The starting design is a 116-residue nanobody that sits against the strands and neighbouring loops of its target, a lipocalin-like domain-containing protein from Pseudomonadota. Every structure and outcome described here is computed, not measured.

Target sequence: MAKSYCLTRALIAPLPFGAMLLSGAALAEPSLQSQLVGAWTYVSVDTVRPDGSRSPMYGSAPNGVAIFDGNGHYALVTIRSDLPRFASGNRMDGTPDEYKSIAQGSISHFGRYTVNEADKTITFYIEASTFPNWNGLEQKRPLSINGDELKWVTATASGGGSGEVVLKRAR

Starting nanobody: EVQLVESGGGLVQPGRSLTLSCAASGFLIEFYIMGWYRQAPGKQRELVAAIGGSRTYYADSVKGRFTISRDNAKNSIYLQMNSLRPEDTALYYCAAEDMVGIQRYWGQGTQVTVSS

Predicted structure:
């Protein structure tokens, strides 16, 4: 009887629950995507030049957060710590220099994301950005997570200048 | 060192086609949003087309006539310009944009002149 050999053999079906547990995905390293889920605050956002020198792009203590949910949504906000307060006290009534400082000293965007576990890259599917030239486009970046540190960089082919973002897990 | 080198510009008659090329060195274009901008004399520079990953953007003035493409193996982008018009006359720039920062790289530009 083919059914009895197929049994449902204990070896297959219940292939020892203990062994299955020990050999299963429970022993695999957590995926990068699962480690990424949550909120992260900025440590630094730097331009890194070929000689190794660095310039902070959002000041020495950038403000902001990157949030990644478990369903593939993200949002990020990056703000210079030293943005000017508006003299008018009215957001809709800034001087040209005040508006320029906000635009140059902050960036926000949101959308979907995916992680390629094999390549260790993240792809941002940008729905909208405060720099609208990015709207509806994708951007891929190398991704690393080491404990509570998240880092992504713009890769270079020959060591040209690049951007480096370092974040820490929010409590 | 980061460089972007445009080529393929020239003088053409209205209704003709040109292909612009931009070769990048010093970085991998697959990690950047790449774009073509143009600046006509006396005008502001404007975004013409952009490519990020598999997605593209076109300005309304060129949609249906221009096609941006990317070859990651050659580290290059292209702009196929069909049905050229006199108002397409401009200096065309290749650009690479880093989404986290202010880092932007520009080529030197290649001139496209459309006249009879």
């Amino acid at each position: 009887m083919a059914k009895s050999y197929c049994l449902t053999r204990a070896l297959i079906a219940p292939l020892p629950f203990g062994a299955m547990l020990l050999s299963g995905a429970a022993l695999a390293e957590p995926s990068l995507q699962s480690q990424l889920v949550g909120a992260w605050t900025y440590v630094s956002v730097d331009t890194v030049r070929p000689d190794g020198s660095r310039s902070p792009m959002y000041g020495s203590a950038p403000n902001g957060v990157a949030i990644f949910d478990g369903n593939g949504h993200y949002a990020l906000v990056t703000i210079r710590s030293d943005l000017p307060r508006f003299a008018s006290g009215n957001r809709m009534d800034g001087t040209p220099d005040e508006y320029k400082s906000i635009a140059q000293g902050s960036i926000s965007h949101f959308g979907r994301y995916t992680v390629n576990e094999a390549d260790k890259t993240i792809t941002f599917y940008i729905e909208a950005s405060t720099f609208p030239n990015w709207n509806g486009l994708e951007q891929k970046r190398p991704l690393s997570i080491n404990g509570d540190e998240l880092k992504w960089v713009t890769a270079t082919a020959s060591g040209g200048g690049s951007g480096e973002v370092v974040l820490k897990r929010a409590r | 060192e980061v460089q972007l080198v445009e080529s393929g510009g020239g003088l053409v008659q209205p209704g003709r086609s040109l292909t612009l090329s931009c070769a990048a060195s010093g970085f991998l274009i697959e990690f950047y949003i790449m774009g073509w901008y143009r600046q006509a004399p006396g005008k502001q520079r404007e975004l013409v087309a952009a490519i990020g990953g598999s997605r593209t953007y076109y300005a309304d003035s060129v949609k249906g006539r221009f096609t941006i493409s990317r070859d990651n193996a050659k580290n290059s982008i292209y702009l196929q310009m069909n049905s050229l018009r006199p108002e397409d006359t401009a200096l065309y720039y290749c650009a690479a944009e880093d989404m986290v920062g202010i880092q932007r790289y520009w080529g030197q530009g290649t001139q496209v002149t459309v006249s009879s």

Residues are numbered sequentially along each chain, not by an antibody scheme. In the binder's CDR1, Phe31 rests on target Lys140, Arg141 and Pro142, and Glu30 forms a salt bridge with that lysine. CDR2 hydrogen-bonds to the strand carrying target Glu138. From CDR3, Met99 reaches a patch around target Trp134, while Ile102 leans on target Met57.

What does G26N do at the start of CDR1? The design performs about the same as the start in silico. Gly26 only grazes the target, whereas the asparagine hydrogen-bonds to target Ser158 and pairs its backbone with that of Gly160. Such peripheral bonds may do little more than replace bonds to water, and the start remains the running best.

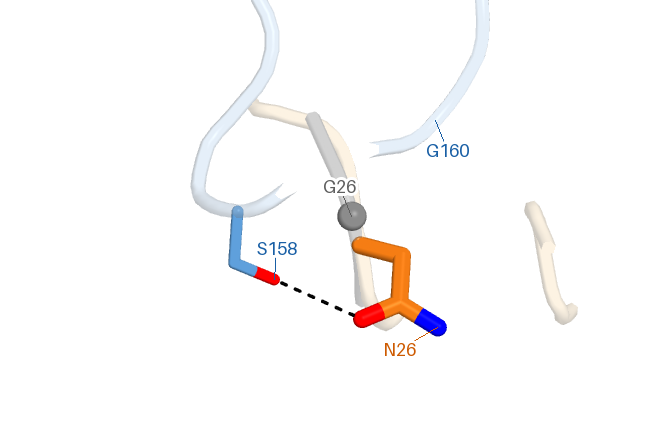
G26N beside target Ser158 and Gly160, with the old residue in gray, the new one in orange and the target in blue. These views use one predicted model apiece and draw its polar contacts as dashes; the discussion ignores those that don't recur across predictions.

How does G52H fare in CDR2? It underperforms the running best by a wide margin in silico. Gly52 bonds backbone to backbone with target Glu138, and with histidine there the binder cannot be placed reliably. Backbones this close probably leave no room for a ring.

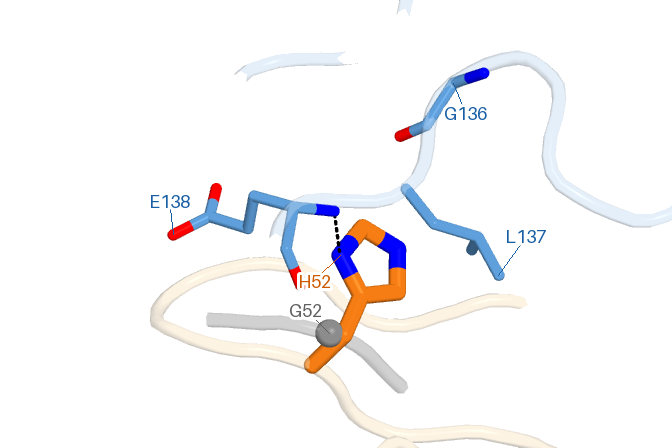
G52H with target Gly136, Leu137 and Glu138.

What if Y32K in CDR1 comes together with G52Y? In silico, this design underperforms severely. Before the substitutions, Tyr32 lies against target Thr154 and Gly52 holds the target strand; afterwards, no dependable arrangement emerges. Crowding at binder position 52 is plausible, but the effect of the lysine cannot be separated from it.

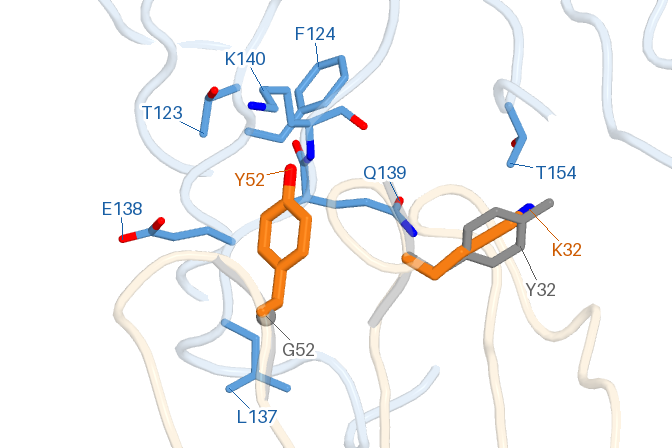
Y32K and G52Y laid onto the earlier design's pose, near target Leu137, Glu138 and Thr154.

Where does R55E in CDR2, paired with G101N in CDR3, leave the design? It greatly underperforms in silico. Arg55 stretches along target Gly136 to Glu138 and forms a salt bridge with the glutamate, while Gly101 merely brushes target Met57 and Trp134. The variant's placement is uncertain. Reversing the charge could repel target Glu138, though the pair isolates neither substitution.

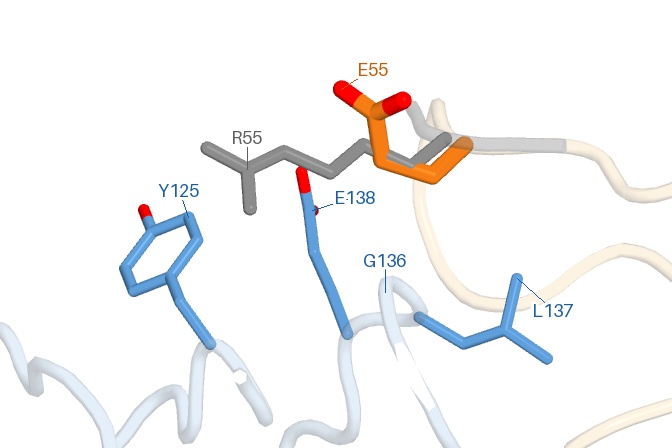
R55E beside target Tyr125, Leu137 and Glu138.

Does the CDR1 substitution G26H change anything? The design is roughly level with the running best in silico. Like the glycine, the histidine only skims target Thr156 and Ala157, so its ring appears to add little. It is not kept.

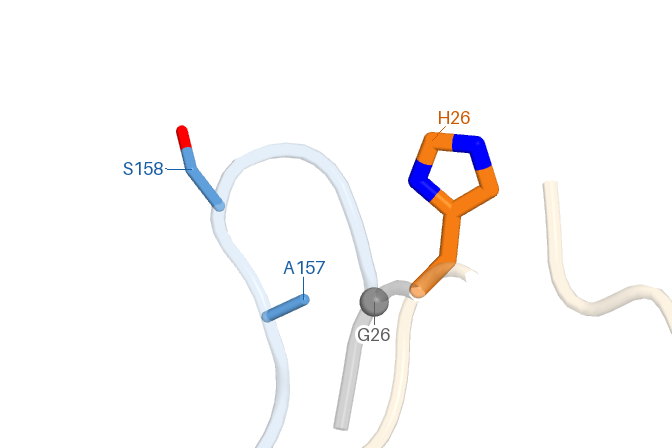
G26H near target Ala157 and Ser158.

What follows from A50R in CDR2? Its computed standing is essentially unchanged. Ala50 hardly reaches target Leu137, but arginine lies against target Asn133 and hydrogen-bonds to its backbone. The binder shifts: Phe31 gains a backbone bond to target Arg141, while Ile33 and Met99 leave target Trp134. Gains and losses may cancel, and the running best keeps alanine.

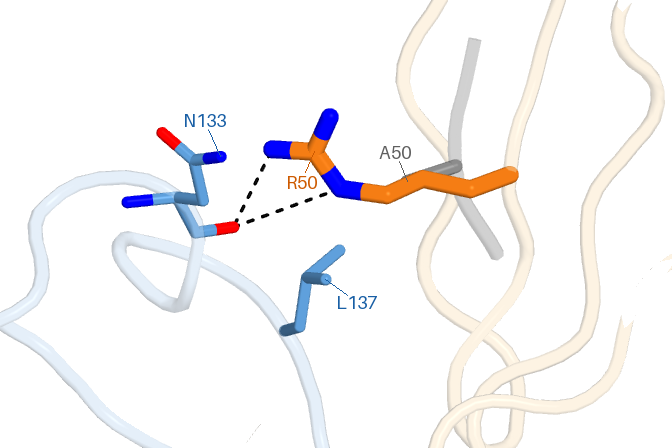
A50R with target Asn133 and Leu137.

How do F31E in CDR1 and G52Y in CDR2 work together? They underperform heavily in silico. The binder has no trustworthy placement, so the new contacts are unknown. Glutamate removes the aromatic face that Phe31 lays across target Lys140 to Pro142, and tyrosine may obstruct the backbone pairing with target Glu138. Either or both could be responsible.

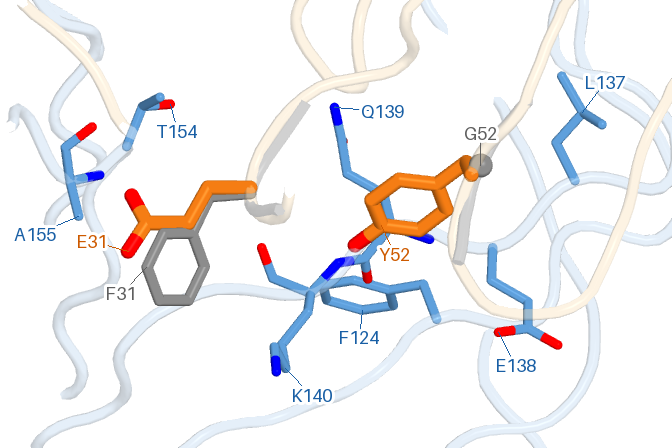
F31E and G52Y laid onto the earlier design's pose, near target Glu138, Lys140 and Ala155.

What happens when CDR3 takes both G101N and I102G? This design outperforms the start in silico and becomes the running best, carrying both substitutions forward. Where Gly101 made only glancing contact, Asn101 hydrogen-bonds to target Thr47 and rests on target Met57, which binder position 102 no longer holds. Nearby, Asp98 gains contact with target Thr154 and the backbone of Gly163, while Val100 loses its bond to target Tyr58. The loop seems to resettle, though this comparison cannot say which substitution helps.

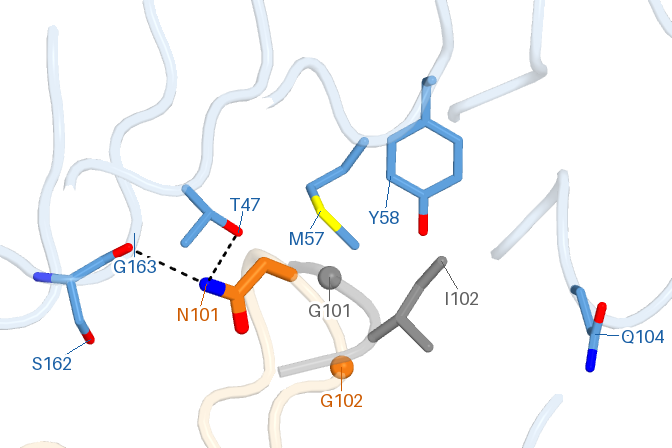
G101N and I102G among target Thr47, Met57, Tyr58 and Gly163.

What is the effect of M99P in the same loop? Proline outperforms methionine in silico and joins the running best. Met99 contacts target Ile126, Trp134 and Gln139; the shorter proline keeps the tryptophan and glutamine, and binder Asn101 now meets target Gly163. Because proline restricts the backbone, it may hold CDR3 in a shape that suits this surface.

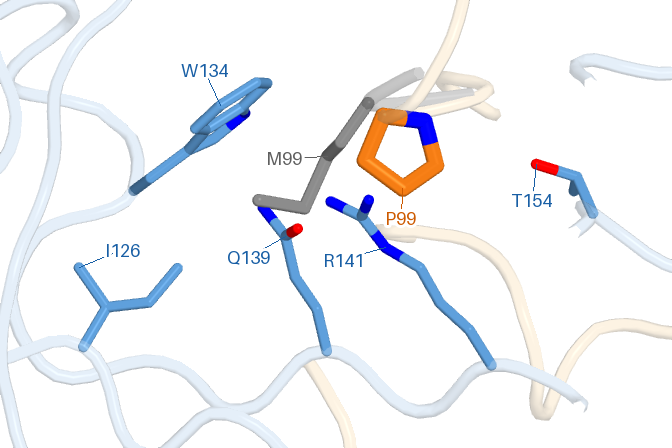
M99P with target Ile126, Trp134 and Gln139.

How does the design respond to G102I, which restores the starting residue? It underperforms in silico, so glycine stays. Gly102 has no lasting target contact, whereas isoleucine returns to target Met57 as binder Asn101 loses target Gly163. This comparison isolates position 102 and suggests that glycine's backbone freedom is worth more than the hydrophobic contact.

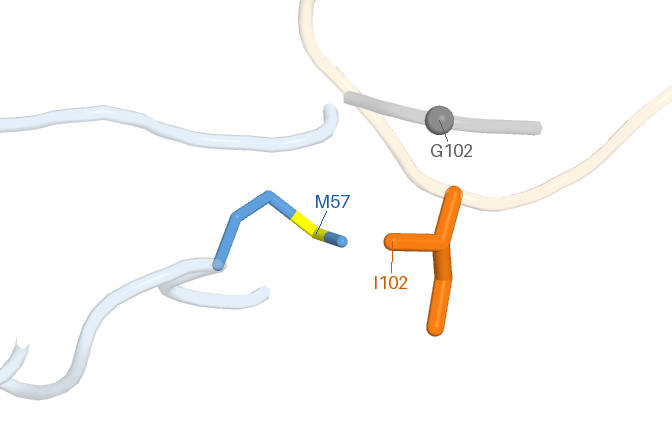
G102I beside target Met57.

What does R55V do to the running best? The design underperforms by a long way in silico. Arg55 lies along target Leu137 and pairs its charge with Glu138, and with valine the complex is not predicted with confidence. A short, neutral side chain presumably supplies neither the reach nor the attraction.

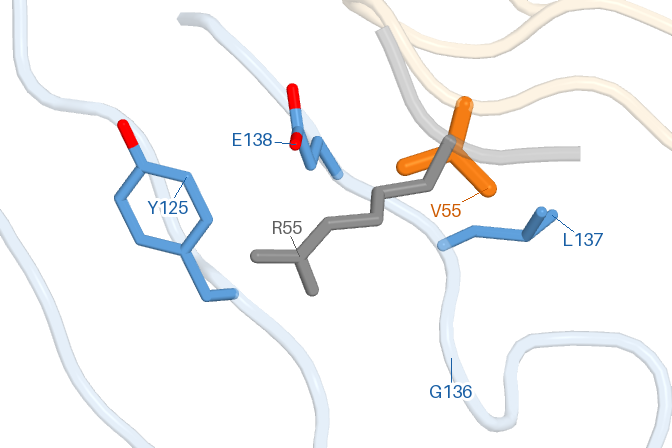
R55V near target Gly136, Leu137 and Glu138.

And what of R55Y combined with Y57F, also in CDR2? The computed result falls far below the running best. Binder Tyr57 only brushes target Leu137, while Arg55 engages both Leu137 and Glu138. No reliable complex shows what their replacements do. Losing arginine is the likelier cause, given the valine result, but Y57F is not tested alone.

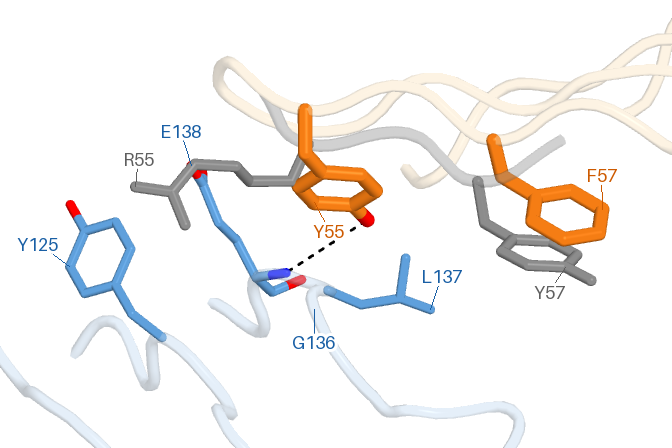
R55Y and Y57F with target Tyr125, Leu137 and Glu138.

What comes of N101G, a return to the starting residue in CDR3? It outperforms the running best in silico and is carried forward. Asparagine's packing against target Met57 and Gly163 disappears, but glycine still hydrogen-bonds to target Thr47, using its backbone. Binder Gln103 also settles against that threonine, and Glu30 against target Lys140. Having no side chain here may let the loop fit more comfortably.

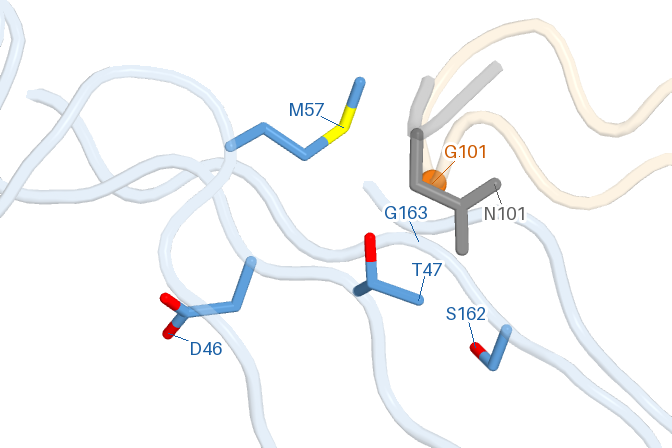
N101G among target Thr47, Met57 and Gly163.

Do Y32W in CDR1 and Y105H in CDR3 make a difference? In silico the design about matches the running best, and neither is kept. Tryptophan rests on target Thr154 just as tyrosine does, while neither residue at binder position 105 stays in touch with the target. Either aromatic ring seems adequate at position 32.

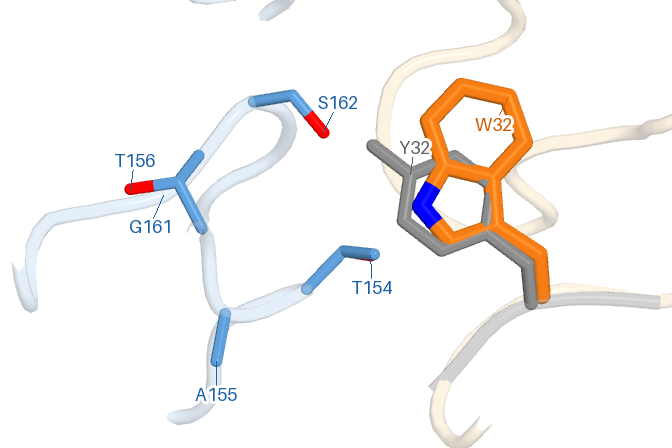
Y32W beside target Thr154, Ala155 and Thr156.

How does the CDR3 substitution P99H compare? It underperforms sharply in silico. Histidine keeps proline's contacts with target Trp134 and Gln139 and adds hydrogen bonds to Gln139 and Arg141. However, binder Asp98 loses target Thr154 and Gly163, and Val100 leaves target Arg141. The richer local contacts apparently come at the expense of the loop's overall fit.

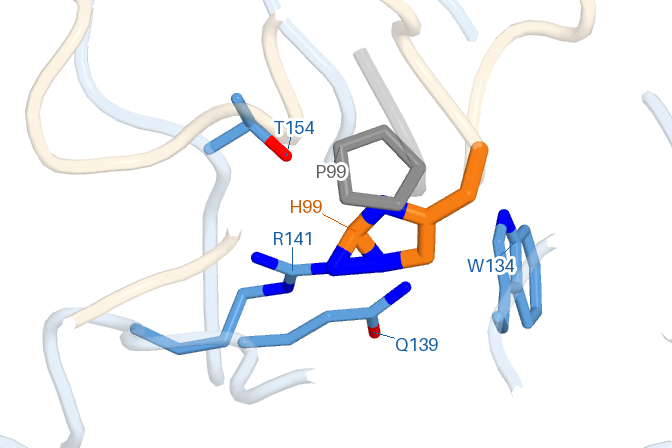
P99H with target Trp134, Gln139, Arg141 and Thr154.

What does G101T bring to CDR3? The result is a large computed drop from the running best. Threonine presses against target Thr47 and Met57, but glycine's backbone bond to Thr47 is gone. Binder Pro99 also loses target Trp134, and Val100 trades target Thr154 and Glu164 for Val165. A branched side chain probably displaces the loop, consistent with glycine also outperforming asparagine.

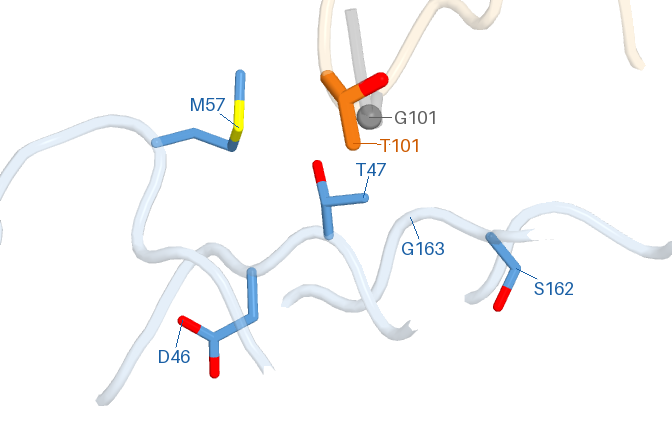
G101T near target Asp46, Thr47 and Met57.

What does a single added methyl group, G52A, do in CDR2? This design strongly underperforms in silico. Alanine touches target Leu137, but glycine's backbone bond to target Glu138 is lost, and binder Ile33 moves from target Leu137 to Trp134. As the histidine and tyrosine designs suggest, the strand pairing seems to need glycine.

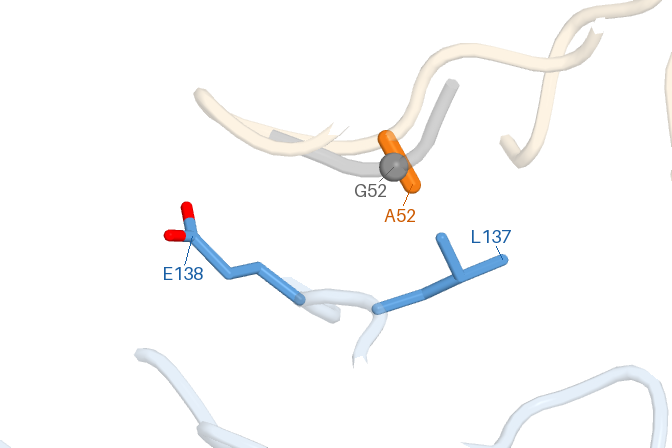
G52A beside target Leu137 and Glu138.

The overall best design is the one reached with N101G. It differs from the start only by M99P and I102G, outperforms it by a large margin in silico, and has a confidently predicted interface.

Its sequence is: EVQLVESGGGLVQPGRSLTLSCAASGFLIEFYIMGWYRQAPGKQRELVAAIGGSRTYYADSVKGRFTISRDNAKNSIYLQMNSLRPEDTALYYCAAEDPVGGQRYWGQGTQVTVSS

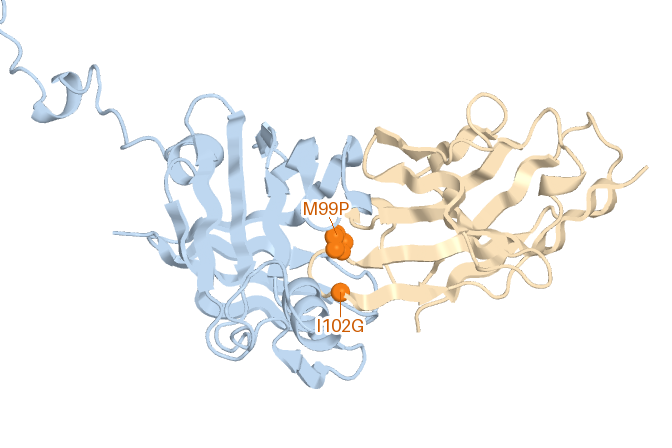
The whole final complex, with the target in pale blue, the binder in pale orange and the side chains that differ from the start as orange spheres.

Against this target, the predictions favor a binder whose backbone can come close. In CDR2, that means Gly52 pairing with target Glu138, Ser54 hydrogen-bonding to the same residue, and a long, positive Arg55 lying along the strand, although its salt bridge is absent from the final model. In CDR1, the modelled interface uses Glu30 against target Lys140, the ring of Phe31 across target Lys140 to Pro142, and an aromatic residue at position 32 on target Thr154.

In CDR3, they favor a compact, rigid Pro99 on target Trp134 and Gln139, with glycines at 101 and 102. In that loop, binder Glu97 bonds to target Trp134, Asp98 and Val100 sit against target Thr154 and Gly163, and the Gly101 backbone meets target Thr47. The substitutions tried at binder positions 26, 50 and 105 make little computed difference. For predicted binding, the things to avoid are side chains at 52 or 101, loss of Arg55, histidine at 99 and isoleucine at 102, even when the new residue makes more contacts of its own.